# Fitting a minibinder to a GAF domain-containing protein

The surface covered by this binder runs from the target's N-terminal helices and loops to neighboring loops that lie farther along its sequence. It offers an exposed tryptophan and phenylalanine, with lysines and arginines nearby. The target is a GAF domain-containing protein from unclassified Acidobacteriota, and the sequence shown may be just one domain of it.

Target sequence: MNMTSMREEDKPWKTNLAQKSAQRREQVLHEVEEVIKKASSFEEALRQAVELLKKRFARYSAVTAYVADGEDLTVHISLERPVGPDRVWTGGGPLAAAAQGVNPTVVSDLTAAPAWAGLGLSTGSAMVAPVRTEAGLWAILEVWSDFRDAFTHLDVRLLSRVAQALAKKTPAA

Starting binder, with 78 residues in three helices: MSQDEIDGFIEYVVQEIPRADRAAKAGDPGALAAAEALYQATKDFYEAHKGDMLPSDQRMTEQMLEFLERLIAKLRAQ

The predicted pose of the binder on its target:
């Protein structure tokens, strides 16, 4: 079949998949907020949020949540992630900025960020966001894509807003 | 073309790439034709609209075209 002769209205991306990017991310945020609200614990909320984000975006090739444990982060749930350490120090290395601050971090090209190879992420792109309250760091959300430049400002904003919703589910909230 | 339509197209192709890859690995007799069709639709869209894309969208689309080129080459060599 010659796809170049397809009429504009017959192209698959023009049907139910041709949603506005901002609208789609807002819809997913509302879905995530609902599962967080209904979760029985902070740990279950992390699992539900990770599962839903992974399900809703094909470019989110892996989604992982680390929980804080003293000066370390331990993997709580990880979906389809390249093999990496189960425990990561917060005082240095690629997750330190997110662990010590409030802002998300984006790496548009992991081949240009060799420190991330120690976490098993050597190609593609990544974004991370801290789940933080006044009591401190509770978790870090990590999204990896096997494509470089996979995350726009809308994706980073979505991840940040999910992290904010999770912070409201912590025991300190 | 609006950014939302560009985003929708990219999301479509990103979703279809793993399907094409799985079909190739499974030996699906339609895998080559499907990969070629996806490649051509992606290339046509890119050539028609790349002037309206953000540089990051352009780079992501080029990566998708490169992946599909390699997949097609593998399928033709079988």
């Amino acid at each position: 079949m010659n796809m170049t002769s397809m009429r504009e209205e017959d192209k698959p991306w023009k049907t139910n998949l041709a949603q506005k990017s901002a609208q789609r991310r807002e819809q997913v945020l509302h879905e995530v907020e609902e599962v967080i609200k209904k979760a029985s614990s902070f740990e279950e909320a992390l699992r539900q949020a990770v599962e839903l984000l992974k399900k809703r975006f094909a470019r989110y090739s892996a989604v992982t949540a680390y929980v804080a444990d003293g000066e370390d982060l331990t993997v709580h749930i990880s979906l389809e992630r390249p093999v990496g350490p189960d425990r990561v120090w917060t005082g240095g290395g690629p997750l330190a900025a997110a662990a010590q601050g409030v802002n998300p971090t984006v790496v548009s090209d992991l081949t240009a960020a060799p420190a991330w190879a120690g976490l098993g992420l050597s190609t593609g792109s990544a974004m991370v966001a801290p789940v933080r309250t006044e009591a401190g760091l509770w978790a870090i959300l990590e999204v990896w894509s096997d494509f470089r430049d996979a995350f726009t400002h809308l994706d980073v904003r979505l991840l940040s807003r999910v992290a904010q919703a999770l912070a409201k589910k912590t025991p300190a909230a | 073309m609006s950014q939302d339509e560009i985003d929708g197209f990219i999301e479509y192709v990103v979703q279809e790439i793993p399907r094409a890859d799985r079909a190739a690995k499974a030996g699906d007799p339609g895998a080559l034709a499907a990969a070629e069709a996806l490649y051509q639709a992606t290339k046509d869209f890119y050539e028609a609209h790349k002037g309206d894309m953000l540089p990051s969208d352009q780079r992501m689309t080029e990566q998708m075209l490169e992946f599909l080129e390699r997949l097609i080459a593998k399928l033709r060599a079988q």

At the outset, binder helices 1 and 2 meet the target's Trp13, helix 1 also reaches its basic residues, and helix 3 rests against its Phe147. Every structure and outcome here comes from computer prediction, with nothing measured in a lab. Each trial mutates the binder and is compared with the parent, the best design up to that point.

## Trial 1: Gln63Pro

Gln63Pro is computed to be strongly unfavorable. In the parent, this helix 3 glutamine packs against the target's Phe147 and Arg148 and hydrogen bonds to the Arg148 backbone. The variant cannot be placed reliably, but proline cannot donate that bond and probably disrupts the helix as well.

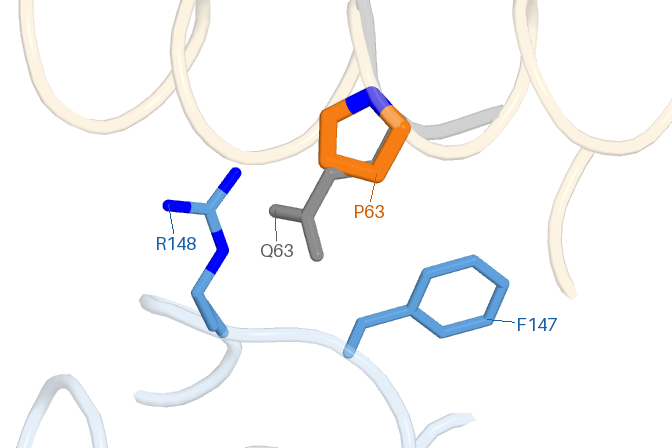
Gln63Pro overlaid on the parent's pose near target Phe147 and Arg148, with the old side chain gray, the new one orange and target residues blue. Dashes in these pictures mark polar contacts in a single prediction; the description keeps to bonds found in a majority of the models.

## Trial 2: Phe9Ile/Ala41Leu

Together, Phe9Ile/Ala41Leu are computed to be unfavorable. Phe9 in helix 1 and Ala41 in helix 2 both touch the target's Trp13 in the parent, while the variant's docking is uncertain. Losing an aromatic partner for the tryptophan could matter, though the two mutations cannot be judged separately.

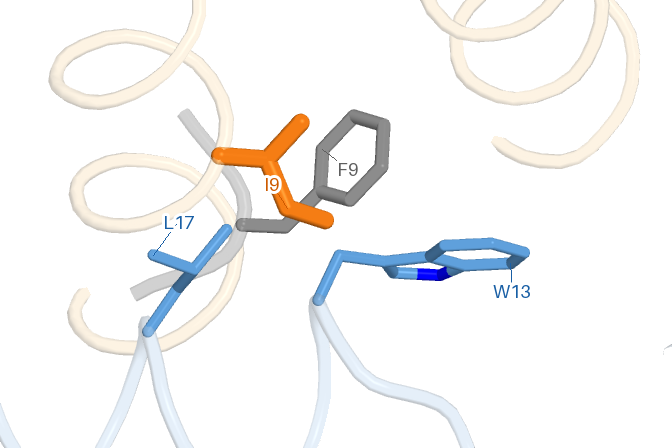
Phe9Ile beside target Trp13 and Leu17.

## Trial 3: Val14Tyr

The computed effect of Val14Tyr is unfavorable. The helix 1 valine sits against the target's Ala58 and Arg59, and with tyrosine no dependable arrangement emerges. The large ring may not fit so close to this loop.

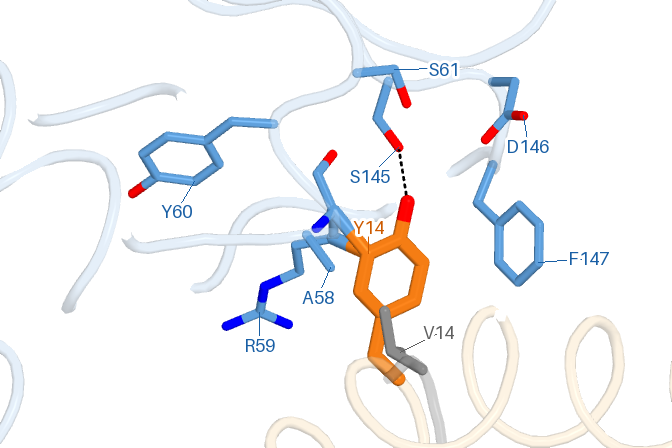
Val14Tyr among target residues including Ala58, Arg59 and Phe147.

## Trial 4: Glu11Ile

Glu11Ile is computed to be unfavorable by a wide margin. Glu11, in helix 1, forms salt bridges with the target's Arg24 and Arg59. The variant's position is unresolved, but isoleucine has no charge to offer either arginine, which likely explains the loss.

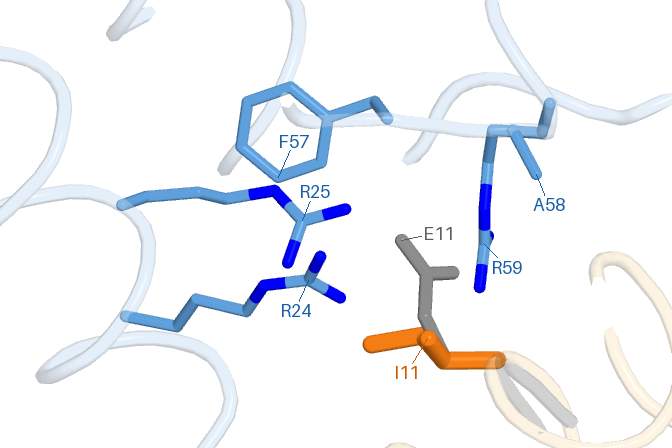
Glu11Ile overlaid on the parent's pose, near target Arg24, Arg25 and Arg59.

## Trial 5: Gly8Asp

For Gly8Asp, the computed change is strongly favorable. The helix 1 glycine only grazes the target's Trp13 and Leu17. Aspartate packs against target Lys20, forms a salt bridge with it and hydrogen bonds to the backbone of Ser21. Elsewhere, binder Val14 trades contact with target Ala58 for Phe147.

An acid seems well suited to this basic stretch, and replacing flexible glycine may also steady the helix. The variant becomes the parent.

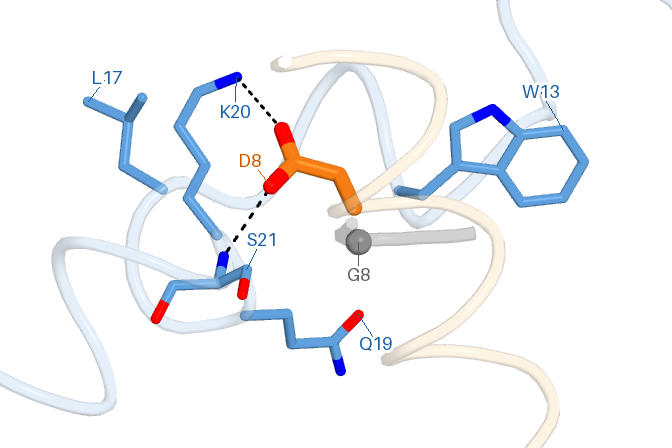
Gly8Asp with target Trp13, Leu17, Lys20 and Ser21.

## Trial 6: His49Tyr

His49Tyr is computed to be very unfavorable. The helix 2 histidine has no consistent target contact, and tyrosine merely brushes the target's Met6 and Lys11. The binder shifts, with Glu11 losing its packing against target Arg24 and Glu5 gaining a salt bridge to target Lys11. These mixed changes do not clearly explain so large a drop.

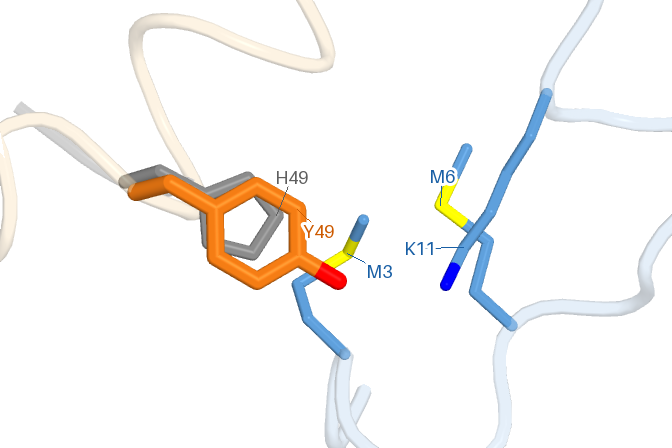
His49Tyr near target Met3, Met6 and Lys11.

## Trial 7: Asp7Asn/Ile10Pro

The pair Asp7Asn/Ile10Pro is computed to be heavily unfavorable. Both helix 1 residues lie at the fringe of the parent's interface. Asn7 now packs against the target's Lys20, while Pro10, like the isoleucine before it, hardly reaches target Arg59. The binder moves, and its Glu5 loses a salt bridge to target Lys14. A mid-helix proline and the removal of an acid are both plausible causes.

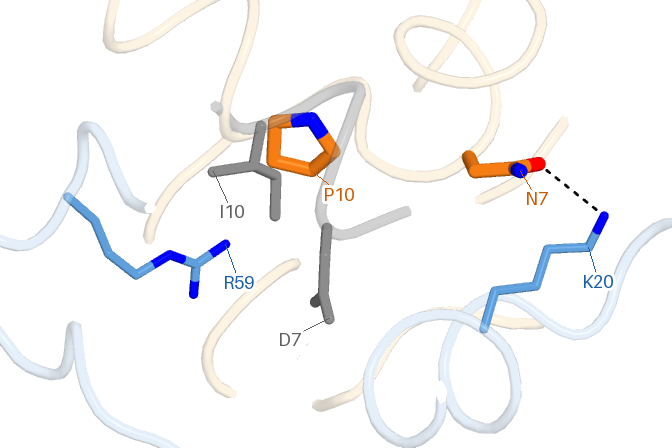
Asp7Asn/Ile10Pro near target Lys20 and Arg59, with the old binder overlaid on the new pose.

## Trial 8: Pro18Tyr

Pro18Tyr is computed to be favorable. Where the helix 1 proline leans on the target's Ala58, tyrosine reaches Asp146, packs against it and hydrogen bonds to both Asp146 and Ser61. A long ring tipped with a hydroxyl appears to suit this polar spot.

The binder also resettles. Its Asp8 gives up the contacts with target Lys20 and Ser21, while its Asp7 gains a salt bridge to target Arg25 and a backbone hydrogen bond to Arg59, so some of the benefit may be indirect. Tyr18 is carried forward.

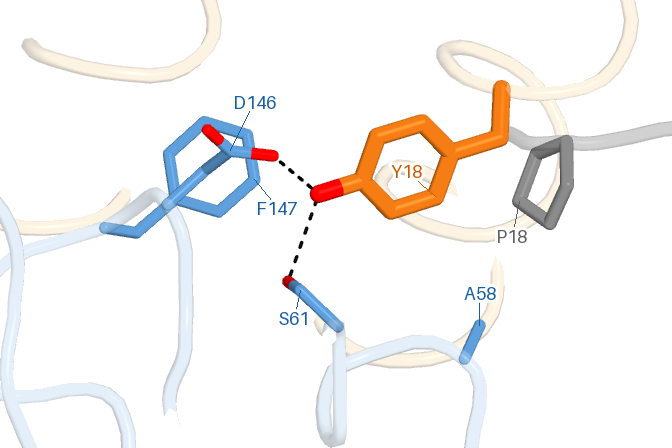
Pro18Tyr with target Ala58, Ser61, Asp146 and Phe147.

## Trial 9: Ser56Gln

Ser56Gln is computed to be roughly neutral. The helix 3 serine touches the target's Asp149. Glutamine keeps that contact and adds hydrogen bonds to Asp149 and to the backbones of Asp149 and Phe151. Perhaps these bonds only replace ones otherwise made with water. The parent keeps its serine.

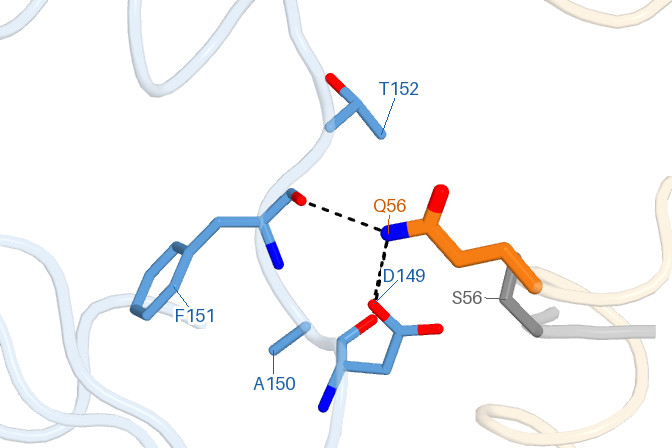
Ser56Gln beside target Asp149, Ala150, Phe151 and Thr152.

## Trial 10: Asp7Ser

With Asp7Ser, the computed outcome is sharply unfavorable. In the current parent, Asp7 forms salt bridges with the target's Arg24, Arg25 and Arg59 and hydrogen bonds to Ser21. Serine retains only a glancing touch on Ser21. Binder Glu11 picks up target Arg25 but loses its backbone bond to Ala58. The arginine cluster seems to need a negative charge at position 7.

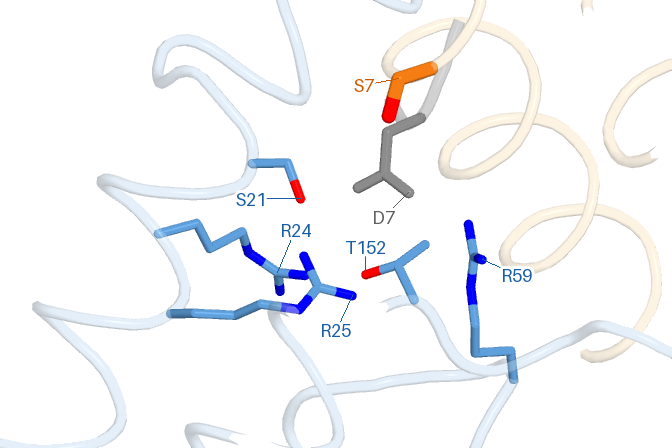
Asp7Ser facing target Ser21, Arg24, Arg25 and Arg59.

## Trial 11: Val14Ile

Val14Ile is computed to be unfavorable. Isoleucine keeps the valine's packing against the target's Ala58 and Phe147 and adds Arg59, so the contacts alone do not account for the result. Since tyrosine also did worse here, the site may have little room for anything larger than valine.

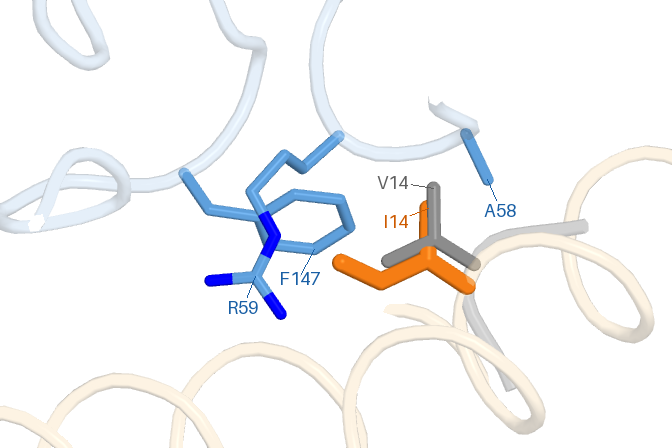
Val14Ile between target Ala58, Arg59 and Phe147.

## Trial 12: Asp4Glu/Glu11Asp

Swapping acids in helix 1 with Asp4Glu/Glu11Asp is computed to be unfavorable. Asp4 packs against the target's Lys20, whereas Glu4 finds no lasting partner. Glu11 packs against target Phe57 and Ala58, bonds to the Ala58 backbone and pairs with Arg59. The shorter Asp11 keeps Arg59 but otherwise turns to Ser21, Arg24 and Arg25.

As the binder shifts, its Asp7 loses salt bridges to target Arg25 and Arg59. The new pairings may therefore just redistribute the arginines between binder acids.

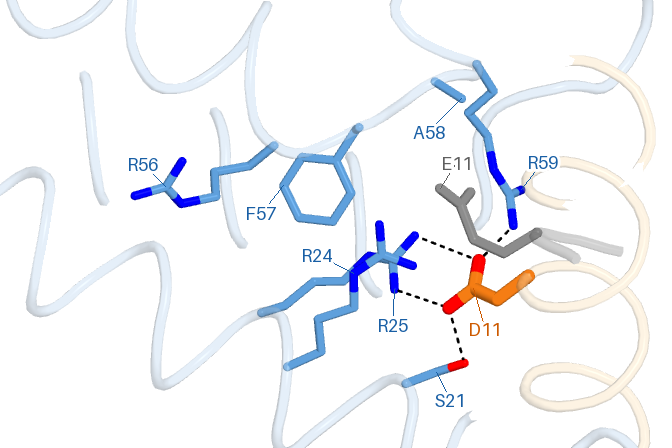
Glu11Asp among target Ser21, Arg24, Arg25, Phe57, Ala58 and Arg59.

## Trial 13: Glu11Asp

On its own, Glu11Asp is computed to be strongly unfavorable. Aspartate keeps the salt bridge to the target's Arg59 and hydrogen bonds to the backbones of Ala58 and Arg59, but no longer packs against Phe57 and Ala58. Binder Phe67 also loses touch with target Phe147.

Taken with Glu11Ile, this suggests that the position needs both glutamate's charge and its length. The milder loss in trial 12 hints that Glu4 partly compensates there.

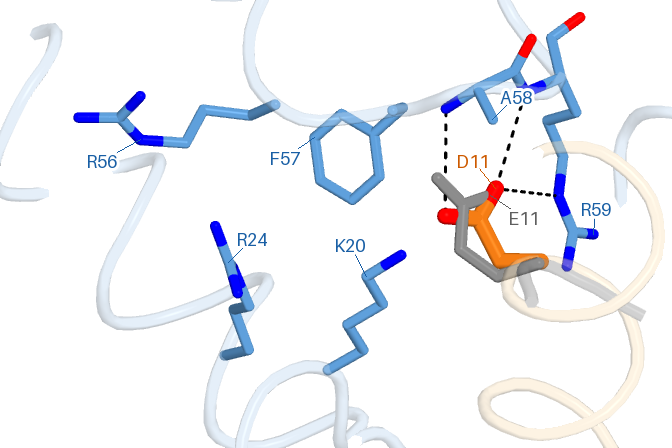
Glu11Asp near target Arg24, Phe57, Ala58 and Arg59.

## Trial 14: Phe67Leu

Phe67Leu is computed to be unfavorable. Both the old and new helix 3 side chains pack against the target's Phe147. The partner is unchanged, but leucine's smaller, nonaromatic surface may cover that ring less well.

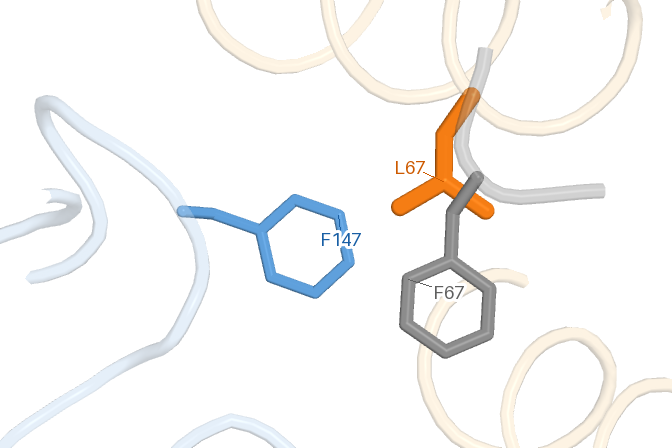
Phe67Leu against target Phe147.

## Trial 15: Ala41Leu/Asp57Asn

In combination, Ala41Leu/Asp57Asn are computed to be favorable. Neither original residue has a stable target contact in this parent. Leu41 in helix 2 lightly touches the target's Met1, Met3, Pro12 and Trp13, while Asn57 in helix 3 remains out of contact. Binder Glu5 gains a salt bridge to target Lys11 and both packs against and hydrogen bonds to Trp13, although binder Asp4 leaves target Lys20.

The gain may come from subtle repositioning, and neither mutation can take sole credit, especially as Ala41Leu was also part of the unfavorable pair in trial 2. Both mutations are kept.

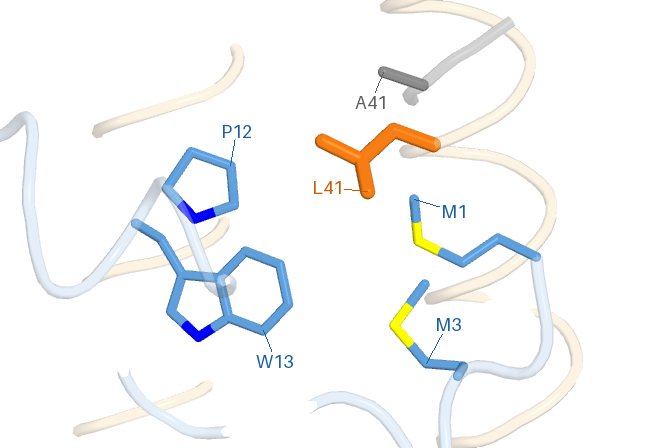
Ala41Leu near target Met1, Met3, Pro12 and Trp13.

## What the predictions favor against this target

The best design carries Gly8Asp/Pro18Tyr/Ala41Leu/Asp57Asn. It is computed to be far more favorable than the start, and its interface is predicted with confidence.

Best binder sequence: MSQDEIDDFIEYVVQEIYRADRAAKAGDPGALAAAEALYQLTKDFYEAHKGDMLPSNQRMTEQMLEFLERLIAKLRAQ

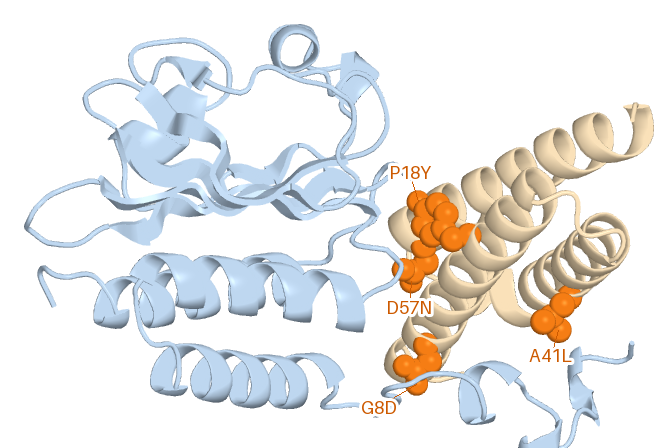
The whole final complex, with the target pale blue, the binder pale orange and side chains that differ from the start as orange spheres.

Above all, the predictions favor an acidic face on helix 1. Binder Asp7 meets the target's Arg24, Arg25 and Arg59, and Asp8 now pairs with Arg24. Glu11 reaches target Arg59 while lying along Phe57 and Ala58, and Glu5 engages target Lys11 and Lys14.

The target's exposed rings appear to want nonpolar cover. Binder Phe9, Tyr12 and Phe45 surround target Trp13, while binder Val14, Ile17, Met60, Met64 and Phe67 gather around target Phe147. Of these, only positions 14 and 67 were mutated alone, and they favor compact valine and aromatic phenylalanine, respectively. Beside this patch, binder Tyr18 supplies hydrogen bonds to target Ser61 and Asp146, and binder Gln63 bonds to the target's Arg148 backbone.

The predictions argue against removing the charge at binder position 7 or 11, shortening Glu11, enlarging Val14, placing tyrosine at 49 or adding prolines within the helices. Extra contacts alone, as at position 56, do not ensure stronger predicted binding.